The target is an endonuclease from Alphaproteobacteria: MYKQLFLIAAATAAVASATVATSAEARQRGRVVSVQGSGGRGYVKQRSVSRQPGSTSINRSLQTNNGRGYNSNRSANWGDGSYNGGRTTTLNDGTSFGRSTTATNNGDGTASYASTRTRRDGTSTSVSGTVNRDPY

The starting design is an 81-residue minibinder: DKLLEAAIKQGLEELDDFMYIMKYYEIPMDYEIAKKYMIKLVKLQAAGDKKGIKALKKEMAKVVGPIDADLFFDYFVDSDD

The two are predicted to dock like this:
Amino acid sequence: MYKQLFLIAAATAAVASATVATSAEARQRGRVVSVQGSGGRGYVKQRSVSRQPGSTSINRSLQTNNGRGYNSNRSANWGDGSYNGGRTTTLNDGTSFGRSTTATNNGDGTASYASTRTRRDGTSTSVSGTVNRDPY
Amino acid sequence: DKLLEAAIKQGLEELDDFMYIMKYYEIPMDYEIAKKYMIKLVKLQAAGDKKGIKALKKEMAKVVGPIDADLFFDYFVDSDD
């Protein structure tokens, strides 16, 4: 059931984490890593992962030595024949962009989806449709 | 198939956002190289091939350097590591 919804979500959500979580404990993990490059260039990255049955949320930040950086959240929720997920990224200068996708198993061998991309200039594009789950 | 083609198209749209981030950091990356690796990454993610994704990162690091490959894979790959 959820395998096809994850394939649809991957197709419309630009390869968000599509693997079905099979281990069902709620978990939260955080990590901070510093990377230093030549010439004093480097960055600090932070990641926080929260997983539980039917839900994944991953928050990231990356900050460079010159004060530029981003924060990003990717999340997915699924269950009862549906999927809702997406990603939102915000740069330190306030620029924001992302995508949101829903998919629903219709129960008749088809699935419906809707996906909205929000661009850096604030405009949005939406696509929607219905696909057959049988590619044959 | 059509779902894989749609996933590649959307991956390239997200790559455009990533290329903007790299330009914002003043770390230029060649678009044609990034596109090649983005397409490969999308296919591996659709297949659930975690070992292939790790190998692809090592391959990309040989072409663009380990820092740039780390920035690319950190942005696009969701992992606990």

The site is mostly a face of β-strands rich in arginine, with a hydrophobic patch formed by target L62, Y70, L91 and F97. A helix and loop near the target's N-terminus add a further surface around A11. The binder lays its first helix across the patch, while its fourth helix and tail reach toward target Y43, K45, R47 and R60.

Every statement about binding here traces back to a predicted score for the interface, and the structures, too, are computed rather than measured.

## Mutant 1: Q10R

Binder Q10, in the first helix, hydrogen-bonds to the backbone of target T12 and A13 and rests against T12 and R99. With arginine here, predicted binding is essentially unchanged, so the starting design remains the current lead. R10 touches target T12 and A14, but gives up the hydrogen bonds and puts a positive charge near R99. The contacts don't explain why this costs so little.

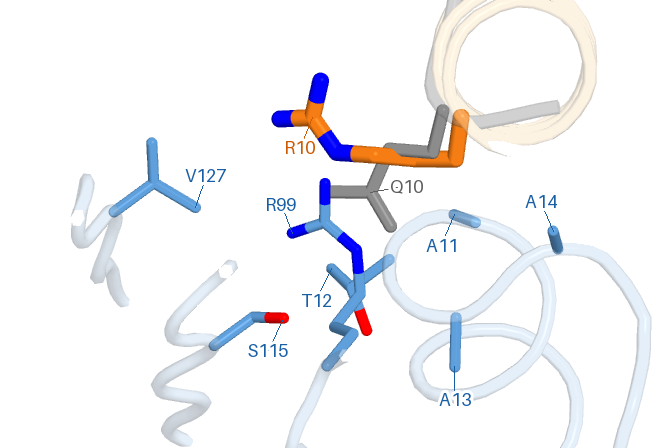
Q10R near target T12, A13, A14 and R99, with the old side chain in gray, the new one in orange and target residues in blue. Each close-up shows one of several predicted models, with close polar atoms joined by dashes; a bond that most other predictions lack is treated as absent in the text.

## Mutant 2: I67D

In the fourth helix, binder I67 only grazes target V35, G37 and Y43. Aspartate improves predicted binding, and this mutant becomes the current lead. D67 itself hardly reaches the target, although binder Y25 gains a hydrogen bond to the backbone of target L62. One plausible reading is that an acid suits this positively charged face better than an underused hydrophobic side chain does.

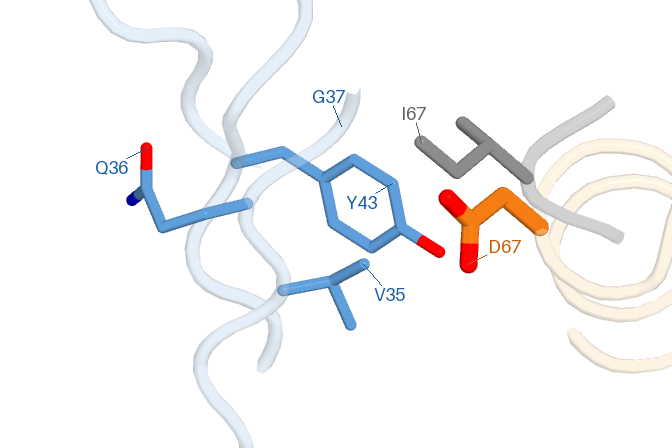
I67D beside target V35, G37 and Y43.

## Mutant 3: E13M

Binder E13, in the first helix, forms a salt bridge with target R99 and contacts R117. Predicted binding is weaker with methionine, and the substitution is dropped. M13 keeps the contacts with R117 but cannot pair with R99. The missing charge probably outweighs the contacts gained elsewhere.

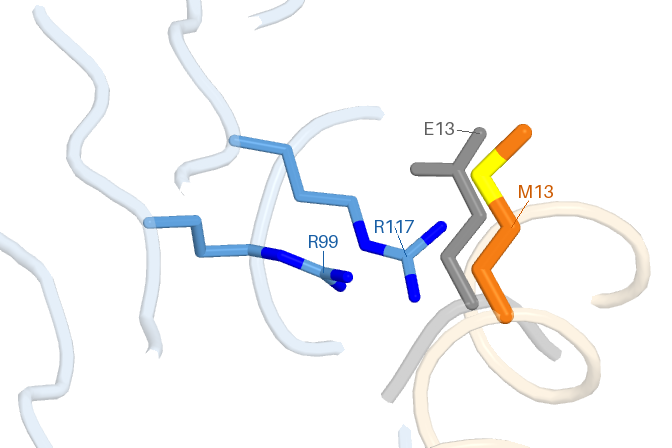
E13M with target R99 and R117.

## Mutant 4: Q10T

In the current lead, binder Q10 lies against target A11 and R99. The modelled interface improves with threonine, which is carried forward alongside I67D. T10 retains those neighbours, adds target T12 and hydrogen-bonds to the backbone of A11. Binder Y24 also gains a hydrogen bond to the backbone of target G69. A short polar side chain may fit against the target's helix more neatly than the longer glutamine or arginine.

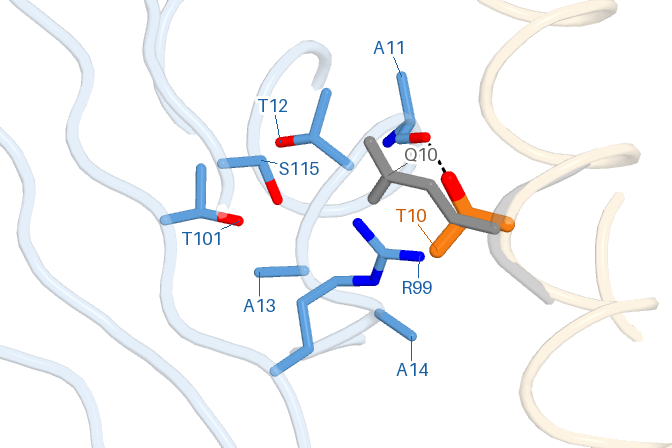
Q10T among target A11, T12, A13 and R99.

## Mutant 5: E26D

Just past the first helix, binder E26 leans on target R68 and forms a salt bridge with it. Shortening it to aspartate leaves predicted binding about the same, so E26 stays. D26 loses the packing but holds the salt bridge, suggesting that either acid has enough reach.

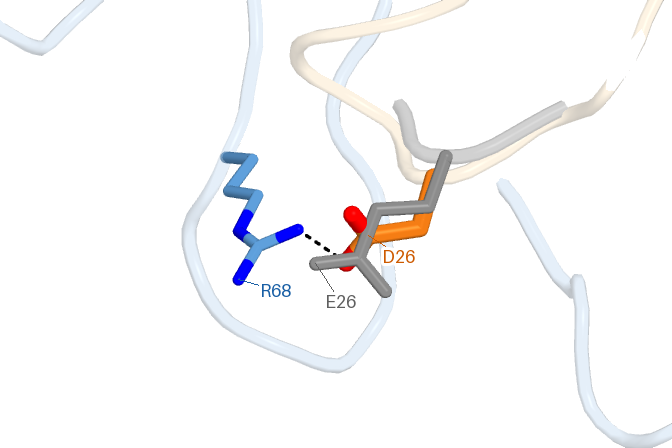
E26D next to target R68.

## Mutant 6: Y25L

Binder Y25, at the end of the first helix, sits among target L62, T64, R68, G69 and Y70 and hydrogen-bonds to the backbone of L62. The leucine mutant is superior by the score and becomes the current lead.

L25 keeps all those neighbours except G69 and has no hydroxyl for the hydrogen bond. Other contacts come and go, with binder I27, D67 and L71 now meeting target Y43, V35 and K45, respectively. A smaller hydrophobic side chain may cover the patch while letting the rest of the binder settle more closely.

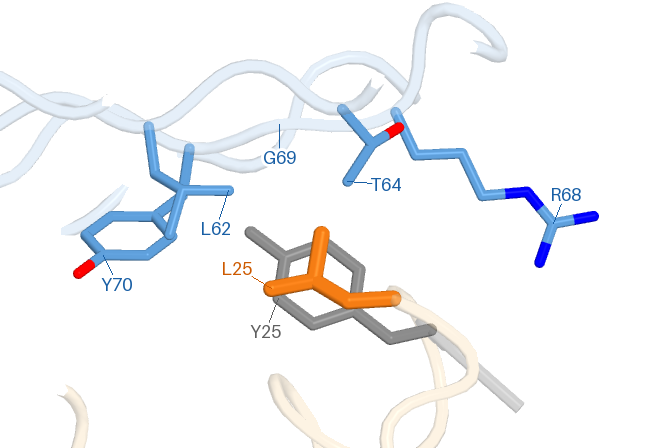
Y25L among target L62, T64, R68, G69 and Y70.

## Mutant 7: Y20R

The ring of binder Y20, in the first helix, lies against target L91 and R120. Arginine reduces predicted binding and is not kept. R20 loses L91 and brings its positive charge close to R120, while binder D16 loses its salt bridge to that same arginine. Repulsion and lost hydrophobic contact probably both contribute.

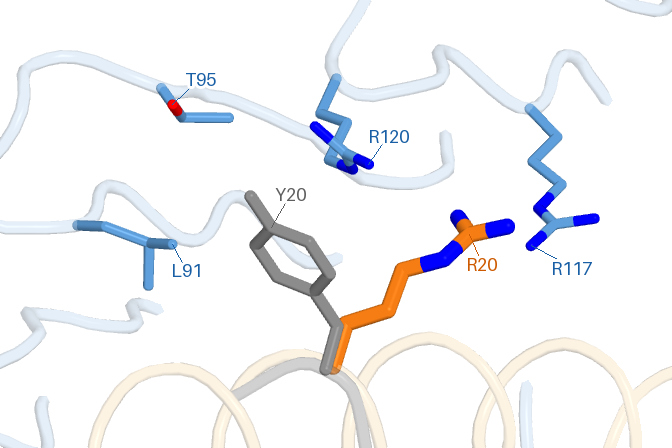
Y20R near target L91, R117 and R120.

## Mutant 8: M38K

Binder M38, in the second helix, makes no lasting contact with the target. Predicted binding holds steady with lysine, and the current lead stands. K38 doesn't engage the target either. Binder E14 picks up salt bridges to target R74 and R87, without evident benefit.

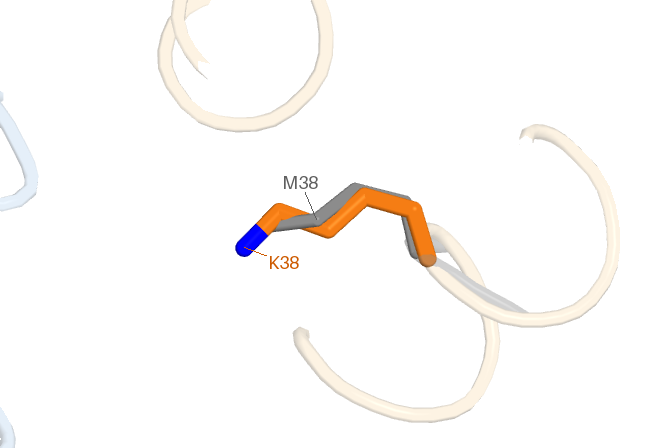
M38K, with no target residue near enough to be drawn.

## Mutant 9: I27L

In the loop after the first helix, binder I27 touches target Y43. Swapping it for leucine makes little difference to the score, so isoleucine remains. L27 reaches target R41 as well as Y43, while binder D67 slips off target V35. These similar side chains seem interchangeable here.

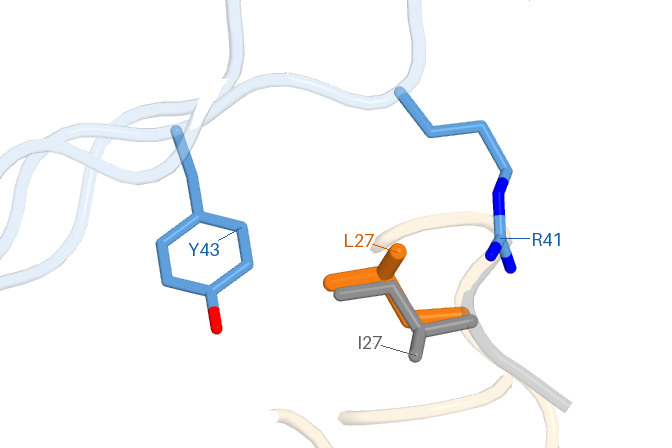
I27L beside target R41 and Y43.

## Mutant 10: A46M

Binder A46, in the second helix, just brushes target L7. With methionine, predicted binding is practically unchanged, and the substitution is set aside. M46 still only skims L7, so the added bulk apparently finds nothing to fill.

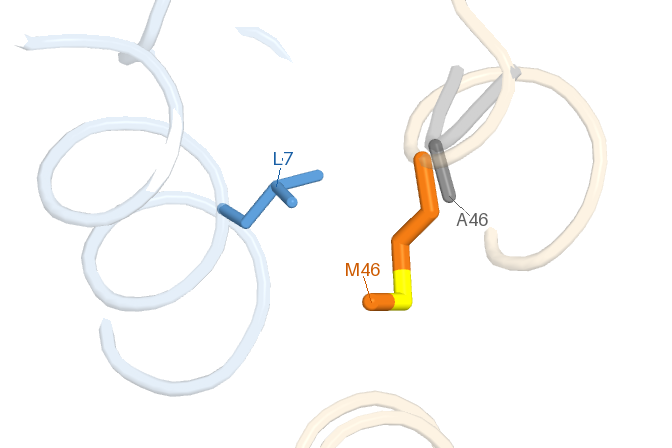
A46M near target L7.

## Mutant 11: D70E

Binder D70, in the fourth helix, pairs with the charge of target K45. The glutamate mutant scores about level with the current lead and is not adopted. E70 keeps the salt bridge and adds packing against K45, but binder I27, D67 and L71 lose packing contacts. Gains and losses may cancel.

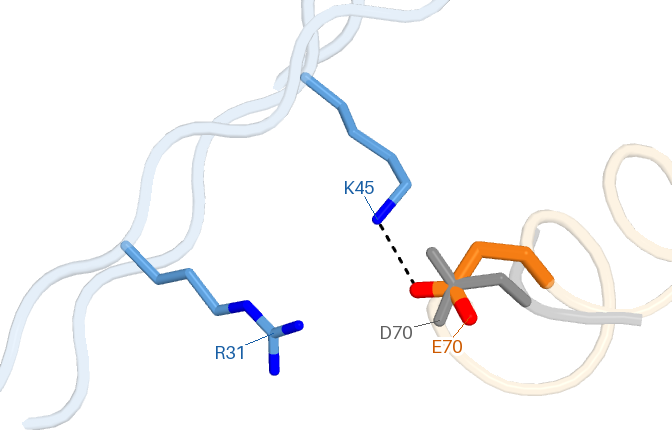
D70E with target R31 and K45.

## Mutant 12: L3A

Near the start of the first helix, binder L3 makes glancing contact with target I8, A11 and V131. Trimming it to alanine has no clear effect on predicted binding, and L3 stays. A3 only grazes A11, which suggests that the leucine contributes little to the interface.

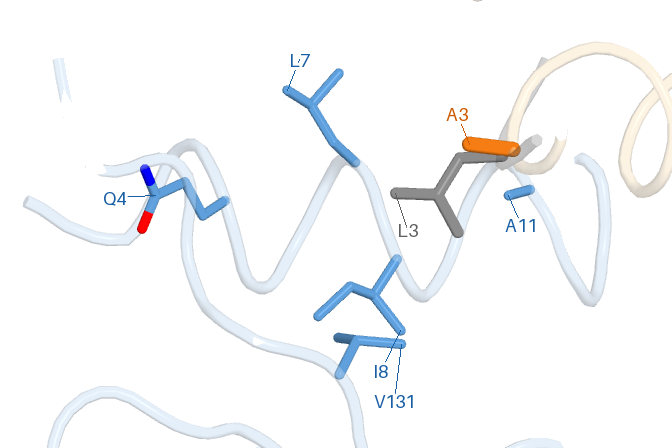
L3A near target I8, A11 and V131.

## Mutant 13: Y24H

Binder Y24, in the first helix, nestles against target R68, G69, L91 and D93, with its backbone hydrogen-bonded to R68. Histidine leaves predicted binding much as it was and is not carried forward. H24 preserves these contacts and adds a hydrogen bond to the backbone of G69. That gain may be offset as binder L25 trades target T64 and Y70 for G69.

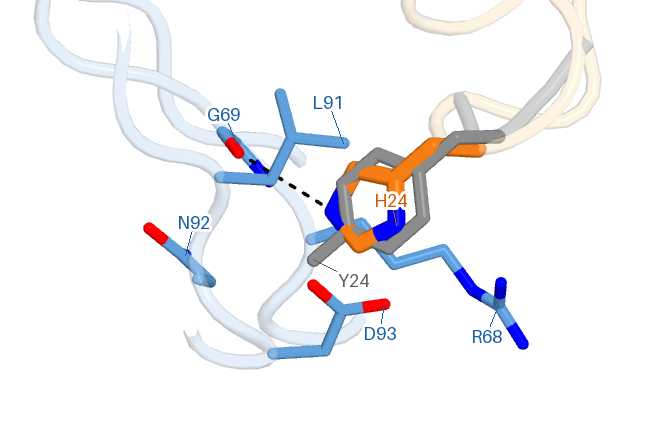
Y24H among target R68, G69, L91 and D93.

## Mutant 14: S79D

In the tail, the backbone of binder S79 hydrogen-bonds to target R47. The modelled interface is about as good with aspartate, so serine remains. D79 keeps that bond and adds another to target T19, but binder D80 loses its salt bridges to target R27 and R51. The tail appears to exchange one set of partners for another.

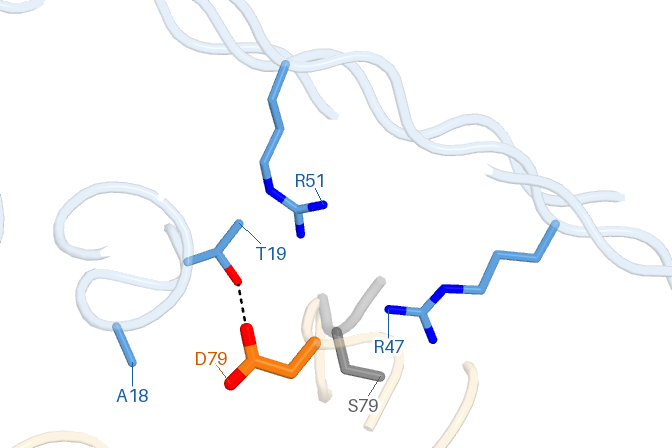
S79D near target T19, R47 and R51.

## Mutant 15: D16Y

Binder D16, in the first helix, makes a salt bridge with target R120. With tyrosine the modelled interface deteriorates, and the mutant is discarded. Y16 scarcely reaches target R117 and R120, and neighbouring binder D17 also loses its bridge to R120. The likely cost is the breakup of the acidic cluster around that arginine, with little packing in return.

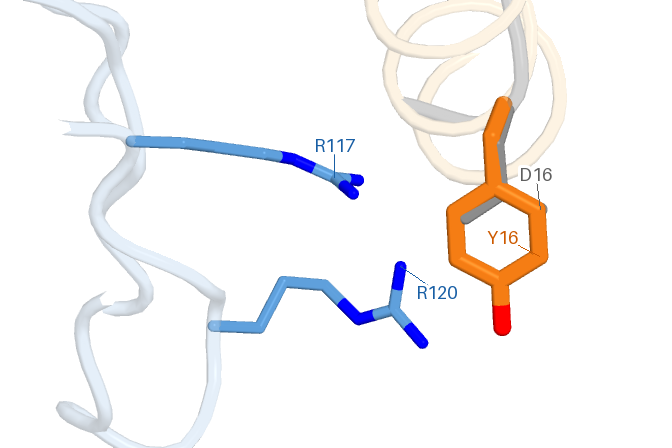
D16Y beside target R117 and R120.

## Mutant 16: E14K

Binder E14, also in the first helix, has only a faint contact with target A13. Reversing its charge with lysine leaves predicted binding roughly unchanged, and the current lead is retained. K14 just skirts target R99, while binder E13 gains a salt bridge to target R117. This position is probably too peripheral for its charge to matter much.

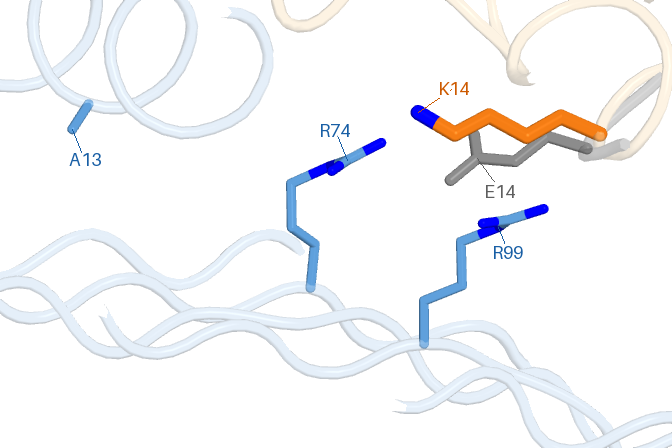
E14K near target A13, R74 and R99.

## Mutant 17: D74G

From the fourth helix, binder D74 forms salt bridges with target R31, K45 and R47, and its backbone hydrogen-bonds to R60. Predicted binding hardly moves with glycine, and D74 stays. G74 keeps only the backbone bond. The contacts don't explain this tolerance, a reminder that a well-connected residue in a model need not be essential to the score.

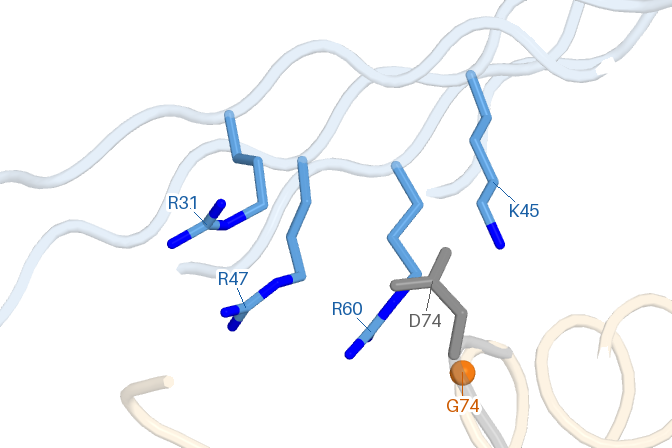
D74G among target R31, K45, R47 and R60.

## Mutant 18: D80E

Binder D80, in the tail, forms salt bridges with target R27 and R51 and rests on R29 and R51. The glutamate mutant is comparable by the score and is not kept. E80 retains only a light touch on R51, so those salt bridges seem to add little, perhaps because the tail is flexible.

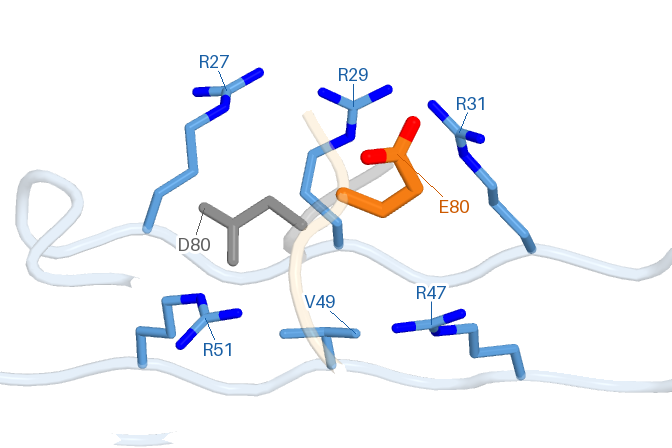
D80E near target R27, R29 and R51.

## Mutant 19: E13D

In the current lead, binder E13 still pairs with target R99 and lies against R117. Predicted binding is about the same with aspartate, and glutamate remains. D13 forms salt bridges with both R99 and R117. Set beside E13M, this suggests that the negative charge matters more than side-chain length.

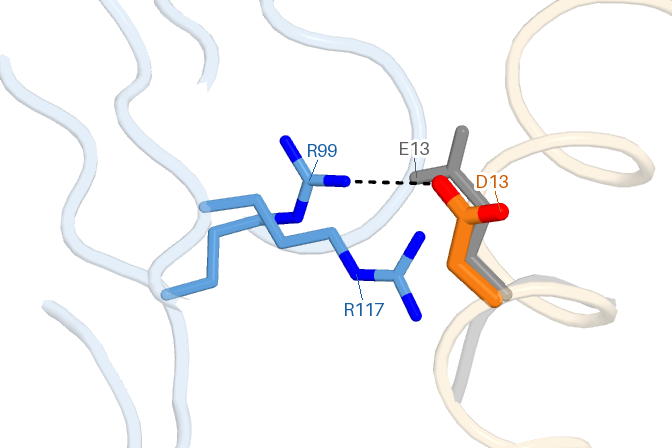
E13D with target R99 and R117.

## The final design

The best design overall carries I67D, Q10T and Y25L: DKLLEAAIKTGLEELDDFMYIMKYLEIPMDYEIAKKYMIKLVKLQAAGDKKGIKALKKEMAKVVGPDDADLFFDYFVDSDD

Its predicted binding is far stronger than that of the starting design, and its interface is modelled with confidence.

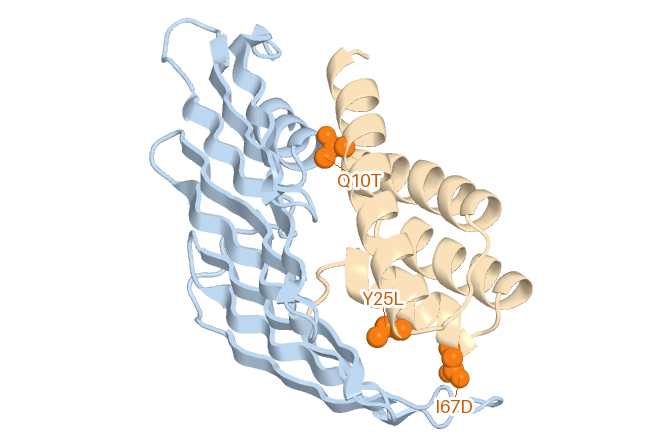
The whole final complex, with the target in pale blue, the binder in pale orange and the side chains changed by Q10T, Y25L and I67D as orange spheres.

## What this target wants

The predictions favor a first helix that combines acids with a hydrophobic stripe. Binder E13, D16 and D17 meet target R99, R117 and R120, and either acid serves at position 13. Further along, binder Y20, I21, Y24 and L25 cover the patch around target L62, Y70, L91 and F97. Leucine is preferred to tyrosine at 25, and histidine is tolerated at 24. The roles of D17 and I21 rest on contacts alone, since neither is substituted.

The predictions also favor threonine at binder position 10, against the target's helix, and aspartate over isoleucine at 67. Binder L71 and Y75, both untested, add packing from the fourth helix. The acids at 74 and 80 form salt bridges in the model, yet either can give them up at little predicted cost. Substitutions at the outlying binder positions 3, 14, 38 and 46 make little difference.

The changes to avoid, by these predictions, are replacing the acid at binder position 13 or 16 with a bulky uncharged residue, and exchanging the ring at 20 for a positive charge beside target R120.